# Editing a minibinder against a STAS/SEC14 domain protein

The site on this STAS/SEC14 domain-containing protein from Desulfovibrionaceae posed a problem of mixed chemistry. Its mostly helical surface placed leucines and isoleucines beside acidic and basic side chains, so a binder had to cover nonpolar groups without stranding charges away from water.

Target sequence: MAYTQIFTSKNEYLLCITDGVVDDAETFIEWALKLVAKAREARRTRILVDNRTLRLDLSPLDIITFANFLEDQGTAKLGLRLAVLSNPHNPETSRLVETALVNRSASYRSFRSQQEAQEWLLGEPLLSE

Starting minibinder, 79 residues: SLSASLRRRVEELIRQAESQPERIEAEVVALVRDIFAEAEREGADPDAGLAEFFDILAKLPRRFFRNERAISQFRRELQ

Folding the sequences together gives this model.
Amino acid sequence: MAYTQIFTSKNEYLLCITDGVVDDAETFIEWALKLVAKAREARRTRILVDNRTLRLDLSPLDIITFANFLEDQGTAKLGLRLAVLSNPHNPETSRLVETALVNRSASYRSFRSQQEAQEWLLGEPLLSE
Amino acid sequence: SLSASLRRRVEELIRQAESQPERIEAEVVALVRDIFAEAEREGADPDAGLAEFFDILAKLPRRFFRNERAISQFRRELQ
Repeated sequence: MAYTQIFTSKNEYLLCITDGVVDDAETFIEWALKLVAKAREARRTRILVDNRTLRLDLSPLDIITFANFLEDQGTAKLGLRLAVLSNPHNPETSRLVETALVNRSASYRSFRSQQEAQEWLLGEPLLSE
Repeated sequence: SLSASLRRRVEELIRQAESQPERIEAEVVALVRDIFAEAEREGADPDAGLAEFFDILAKLPRRFFRNERAISQFRRELQ
């Protein structure tokens, strides 16, 4: 197994902690589908994703393949809001993932600070989100 | 947004996708690198240019993305 993914239901959001390596689009898609399934099971739309120890070993083509797949599945209709704590050793890859998902699949933003992530996740959403 | 020269390169990538699919990954990597480099030279944030680049790439037929990664994935199955 390339990664572990652990979910904890908090008072106002679902916490997802990921550790390990994601090194291709299909693995990242699996990760996303498990997250969606857990959010639906928990009836949560606000997710704090702690990926600070997750290594994303993805090319830009992997990233756009991932984003296209999520768009094809209609995941934007689920109304999910994801605040992601990204790996500080993967800043370019994290930026590419966020950029590929903008206006496509879900409200998705990456943060370095847990406080900033929680404030955005639980604050008033913009109308387009 | 993309500079005029980078936008021309993205449009050329789109035109070449059908006839030279094996070059797509290398050119996508080069374009991402050059978008970052241009933003750095200008003291700007690359986000708008990257977003435009990915929006244009999303218009390519899905087979260009799925086929390349599917082949890579099936390497693991052949072990």

All structures and binding outcomes were predicted by computer, not measured.

## 1. I24L

Binder Ile24, in helix 2, had no assignable contacts because the starting design could not be placed reliably. With leucine there, predicted binding was stronger, and the variant became the running best. Leu24 only grazed target Leu61, too little to explain the gain.

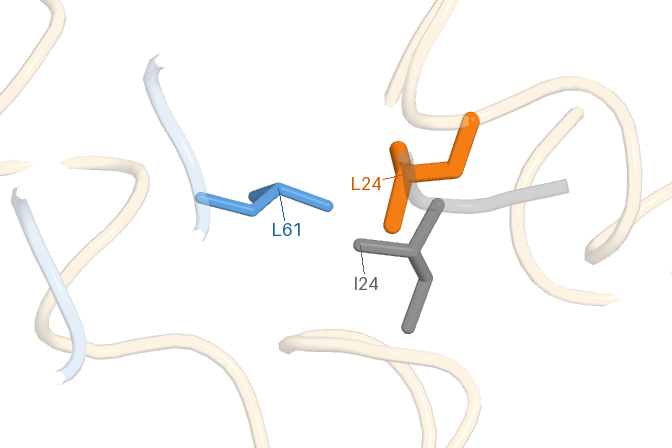
I24L is shown beside target Leu61, with the old side chain gray, the new one orange and target residues blue. The close-ups each come from a single predicted structure, whose polar contacts are dashed; only those that persist from model to model count as bonds in the text.

## 2. E25S, F36Y, R62Q

In binder helix 2, Glu25 hydrogen-bonded to target Ser59 and touched Leu61, while binder Phe36 lay against target Glu92, Arg95 and Leu96. Binder loop residue Arg62 paired with target Asp72. Predicted affinity fell, and the edits were dropped. No reliable binding mode remained, and no single edit could be blamed.

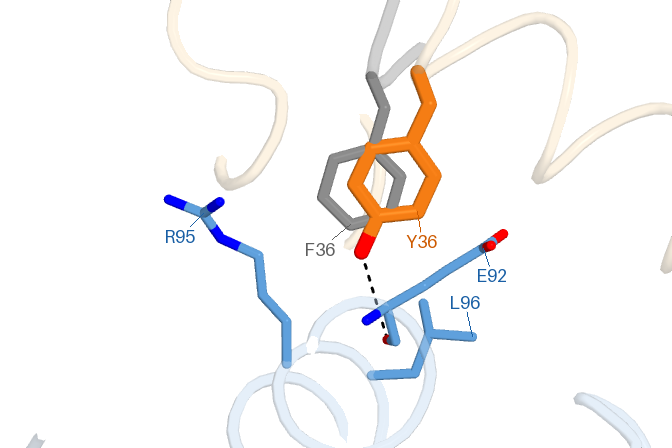
F36Y is shown with target Glu92, Arg95 and Leu96.

## 3. F54V, F65D

Binder Phe54, in helix 3, rested on target Ile64, Leu96 and Ala100, and binder loop residue Phe65 met target Ile64 and Thr65. The edits were computed to be highly unfavorable and were discarded. The binder's placement became uncertain, plausibly because a smaller side chain and a carboxylate covered this largely nonpolar surface poorly.

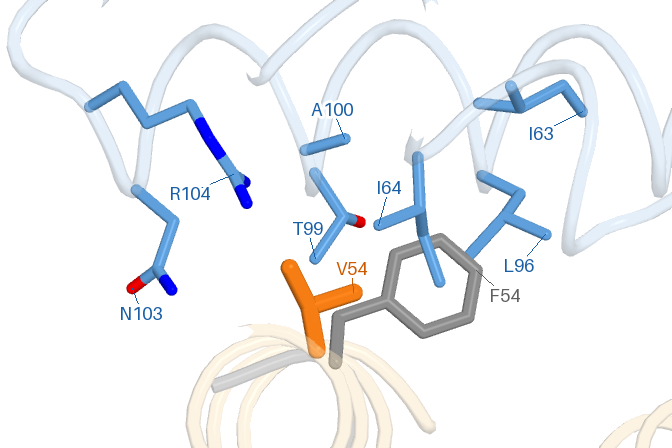
F54V is shown among target residues including Ile64, Leu96 and Ala100.

## 4. P46W, L50F

Pro46 and Leu50, in binder helix 3, contacted target Arg95 and Leu96, respectively. Predicted binding was weaker, so the running best stood. The variant had no dependable pose, perhaps because the larger rings crowded the interface.

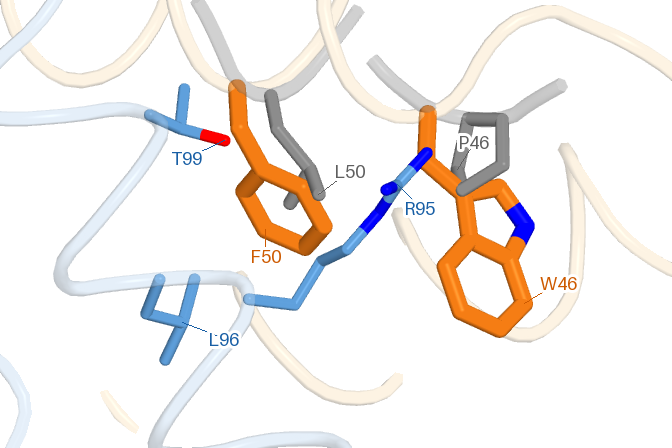
L50F and P46W are shown with target Arg95, Leu96 and Thr99.

## 5. F65L, A70G

Binder Phe65 lay against target Ile64 and Thr65, whereas Ala70, in binder helix 4, had no consistent partner. Predicted affinity rose, and both edits were kept. Binder Leu65 made a backbone hydrogen bond to target Thr65, and the new glycine skimmed target Glu26. Binder Asp47 and Leu50 also reached target Thr99, suggesting that the smaller residues together let the binder settle differently.

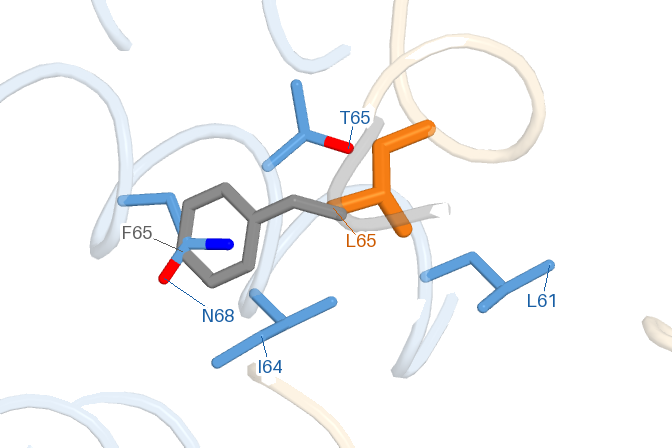
F65L is shown with target Leu61, Ile64, Thr65 and Asn68, the old binder overlaid on the new pose.

## 6. V29N, A58G

Val29, in binder helix 2, brushed target Pro60, and Ala58, in binder helix 3, leaned on target Ile64. Predicted binding was much stronger, making this the running best. Binder Asn29 remained marginal, but Gly58 formed a backbone hydrogen bond to target Asn68, and binder Gln73 gained contact with target Glu30 and Leu33. Removing a methyl group may have eased the approach, although neither edit was tested alone.

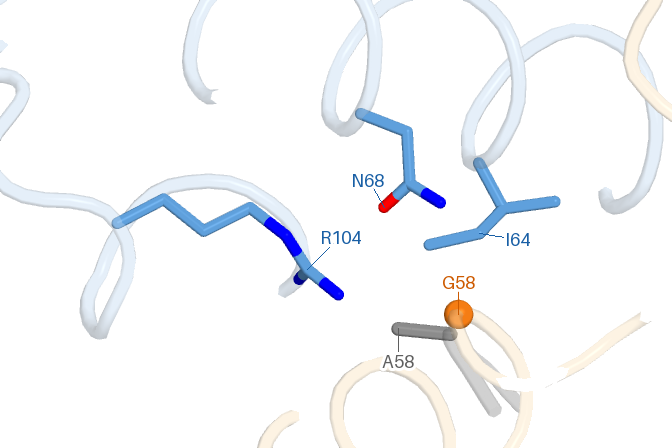
A58G is shown with target Ile64, Asn68 and Arg104.

## 7. L57E, G58V, R62N

Leu57, in binder helix 3, touched target Ile64. Binder Gly58 hydrogen-bonded to target Asn68, and binder Arg62 formed a salt bridge with target Asp72. These edits were expected to reduce affinity sharply and were not retained. No trustworthy pose emerged. A charge beside target Ile64, or a branched side chain replacing glycine, could have disrupted the fit.

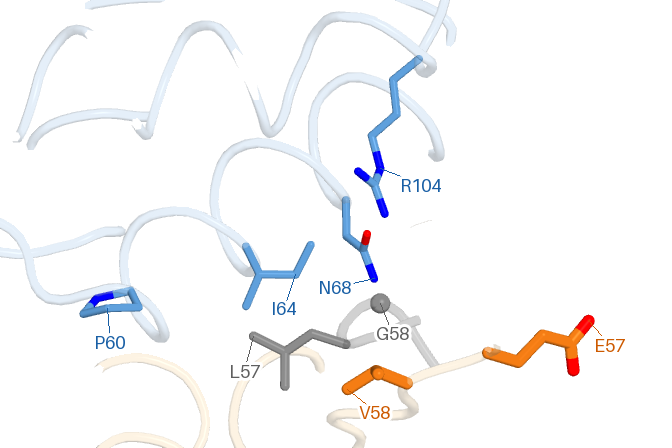
L57E and G58V are overlaid on the earlier pose beside target Pro60, Ile64, Asn68 and Arg104.

## 8. L50M, Q73K

Binder Leu50 sat against target Leu96 and Thr99, and Gln73, in binder helix 4, against target Glu30 and Leu33. The combination was computed to be unfavorable and was dropped. The methionine only grazed the leucine's former partners, and the lysine just reached target Glu26. Binder Val32 also lost contact with target Leu96, so looser packing was a plausible cause.

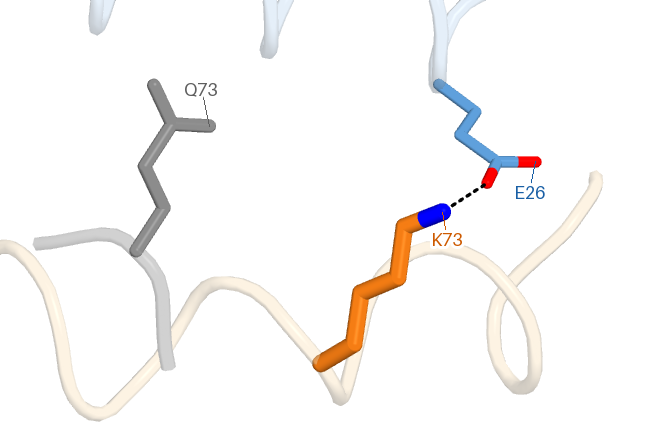
Q73K is shown near target Glu26, with the old binder superimposed on the new pose.

## 9. Q73K

Binder Gln73, which contacted target Glu30 and Leu33, was now edited alone. Predicted affinity was essentially unchanged, and the running best stood. Lys73 formed a salt bridge with target Glu26, but contacts lost elsewhere may have offset it. By inference, L50M was the likelier liability in variant 8.

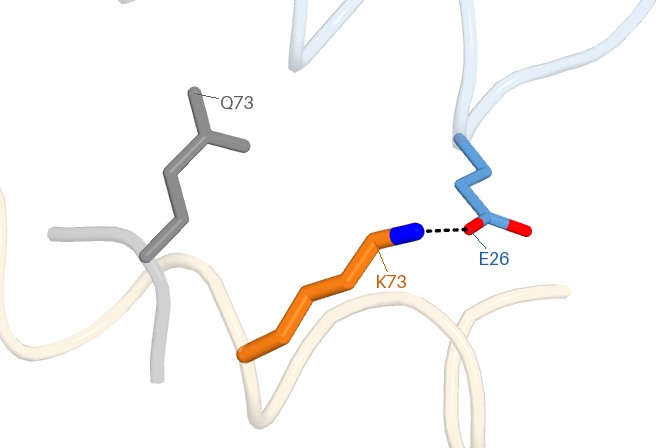
Q73K and target Glu26 are shown with the old binder aligned to the new pose.

## 10. V28W, F36Y

Val28, in binder helix 2, met target Pro60 and Leu61, while binder Phe36 covered target Glu92, Arg95 and Leu96. Predicted affinity fell steeply, and neither edit was kept. The binder could not be positioned with confidence. Tryptophan's bulk and tyrosine's hydroxyl were both possible causes, the latter shared with variant 2.

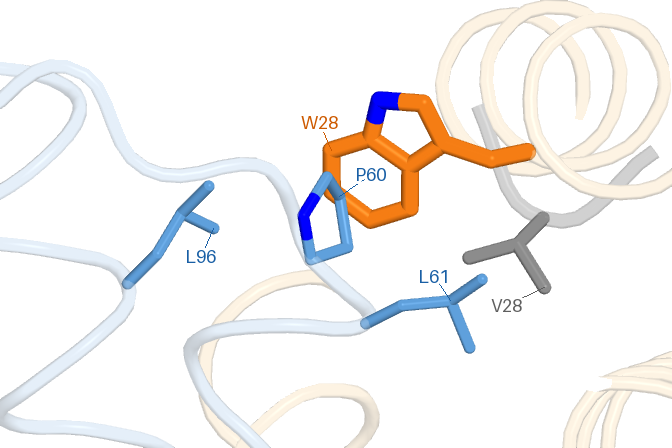
V28W is overlaid on the earlier pose beside target Pro60, Leu61 and Leu96.

## 11. F36R, R66Q, N67W

Binder Phe36 adjoined target Glu92, Arg95 and Leu96. In the binder's loop, Arg66 brushed target Glu26 and Thr65, while Asn67 touched target Phe69. Predicted binding was far weaker, and the variant was set aside. In a shifted pose, binder Arg36 paired with target Glu92, binder Trp67 met target Leu61, and binder Gln66 lacked a lasting partner. The new salt bridge apparently could not compensate for contacts lost at target Arg95 and Leu96.

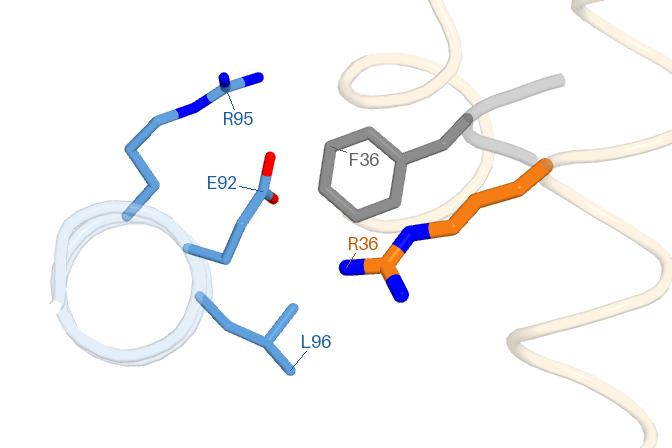
F36R is shown with target Glu92, Arg95 and Leu96.

## 12. G58A, G70A

Binder Gly58 hydrogen-bonded to target Asn68, and binder Gly70 lightly contacted target Ile29, Leu33 and Phe69. Restoring both alanines was expected to reduce affinity, so the glycines stayed. Binder Ala58 kept the hydrogen bond and touched target Ile64, while binder Ala70 met target Glu26 and Ile29. However, backbone hydrogen bonds to target Arg104 and Arg40 disappeared, suggesting that local packing came at a cost elsewhere.

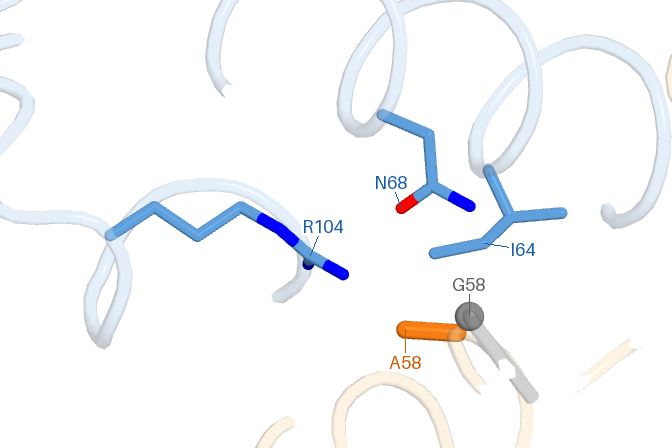
G58A is shown with target Ile64, Asn68 and Arg104.

## 13. V28T, E68Q, Q73K

Binder Val28 rested on target Pro60 and Leu61. In binder helix 4, Glu68 skimmed target Glu26, while Gln73 met target Glu30 and Leu33. The set was computed to be favorable and became the running best. Binder Thr28 retained target Leu61, and binder Gln68 grazed target Thr65. Binder Lys73 and Arg66 formed salt bridges with target Glu26 and Asp62, respectively. Both bridges had appeared in variant 9 without benefit, so V28T or E68Q probably contributed, perhaps through removal of a negative charge near target Glu26.

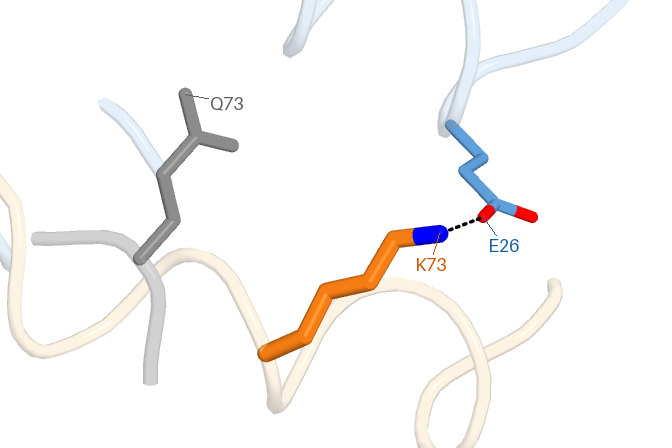
Q73K is shown beside target Glu26, with the old binder placed on the new pose.

## 14. E25W, N29W, L57W

Binder Glu25 lightly touched target Leu61, binder Asn29 brushed target Ser59 and Pro60, and binder Leu57 lay against target Ile64. Predicted affinity fell heavily, and the edits were rejected. No credible binding mode was found, possibly because three indole rings exceeded the available room.

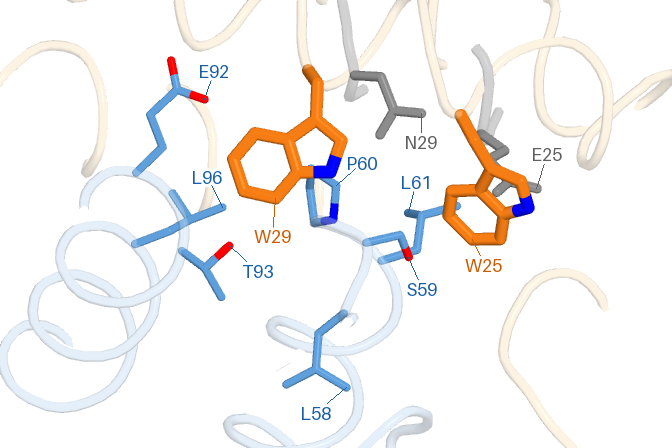
N29W and E25W are shown among target residues including Ser59, Pro60 and Leu61.

## 15. R62N

Binder Arg62 formed a salt bridge with target Asp72. With asparagine, predicted binding was about the same, and the running best kept arginine. Asn62 made only glancing contact with target Asn68 and Asp72. The bridge therefore seemed dispensable, pointing to L57E or G58V in variant 7.

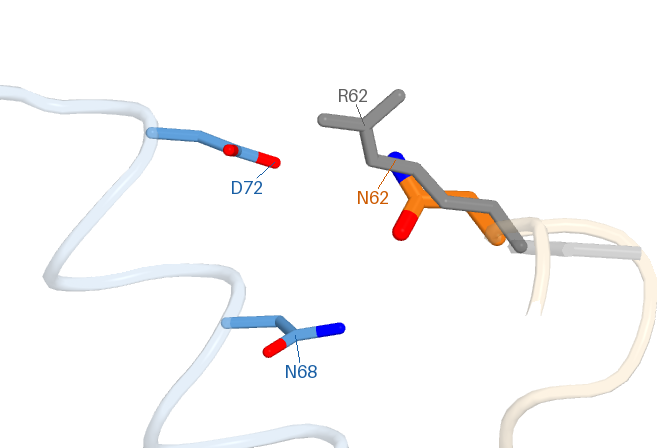
R62N is shown with target Asn68 and Asp72.

## 16. L24Y

Binder Leu24 made marginal contact with target Leu61. Tyrosine was computed to be strongly unfavorable, and leucine stayed. Binder Tyr24 and Glu25 both settled against target Leu61, so the contacts did not explain the loss.

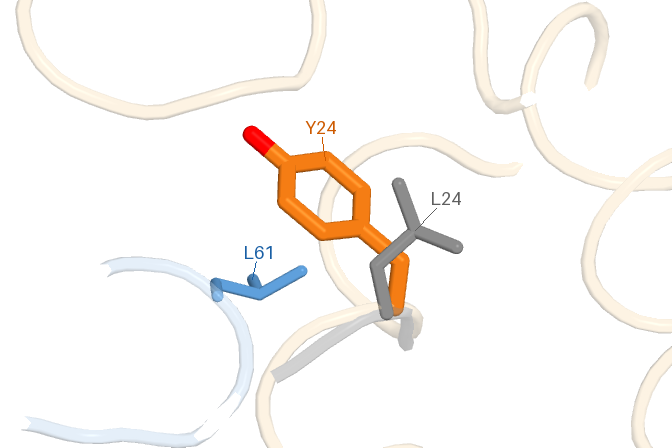
L24Y is shown beside target Leu61.

## 17. D47T, L50A, F54H

In binder helix 3, Asp47 paired with target Arg95 and touched Thr99, while binder Leu50 covered target Leu96 and Thr99. Binder Phe54 nestled among target Pro60, Ile63, Ile64, Leu96, Thr99 and Ala100, with a backbone hydrogen bond to Arg104. Predicted binding was much weaker, and the edits were discarded. The pose moved, bringing the threonine to target Ala100 and Arg104, the alanine to target Ile64, and the histidine into hydrogen bonds with target Thr65 and Asn68. These contacts probably could not replace the nonpolar anchor.

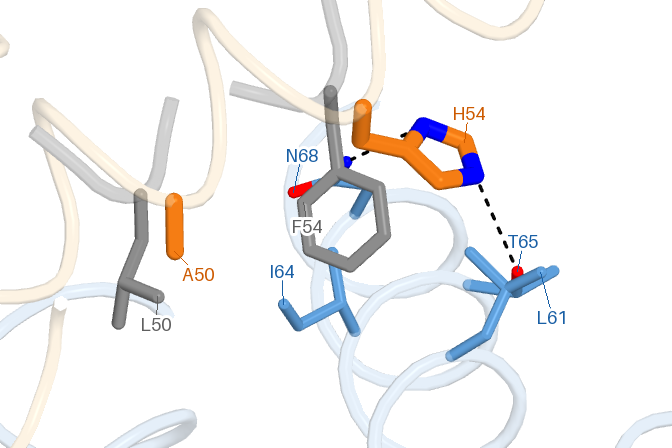
F54H and L50A are shown with target Leu61, Ile64, Thr65 and Asn68, the old binder overlaid on the new pose.

## What the predictions favored

Variant 13 was the overall best, carrying I24L, V28T, V29N, A58G, F65L, E68Q, A70G and Q73K. Its interface was modelled confidently, and its predicted binding was far stronger than the starting design's.

Final sequence: SLSASLRRRVEELIRQAESQPERLEAETNALVRDIFAEAEREGADPDAGLAEFFDILGKLPRRFLRNQRGISKFRRELQ

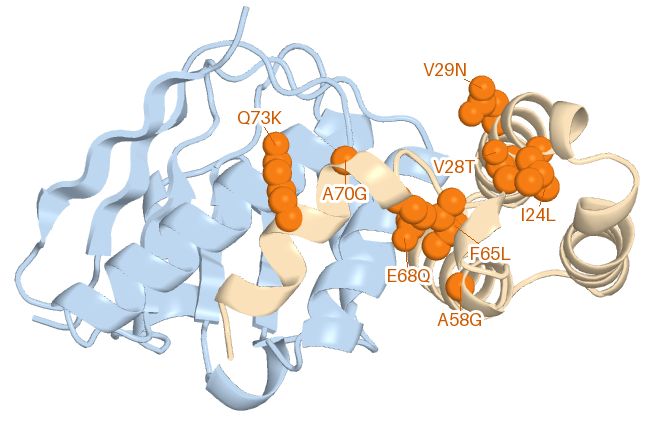
The final complex is shown with the target pale blue, the binder pale orange and side chains differing from the start as orange spheres.

The predictions favored a nonpolar center, with binder Phe54, Val32, Phe36, Leu50 and Leu57 covering the surface around target Pro60, Ile64 and Leu96. Binder Ile71, Phe74 and Leu78, never edited, covered a second patch at target Ile29, Leu33 and Phe69. Complementary charges bordered these patches: binder Asp45 and Asp47 faced target Arg95, while binder Asp55, Arg66 and Lys73 faced target Arg104, Asp62 and Glu26, respectively.

Leucine was favored at binder position 24 and, within combined edits, so were leucine at 65 and glycine at 58 and 70. Gaining or losing a salt bridge at binder position 73 or 62 made little predicted difference alone. The predictions disfavored tyrosine at 24, along with combinations that added large rings to helices 2 and 3 or made the nonpolar center smaller or more polar.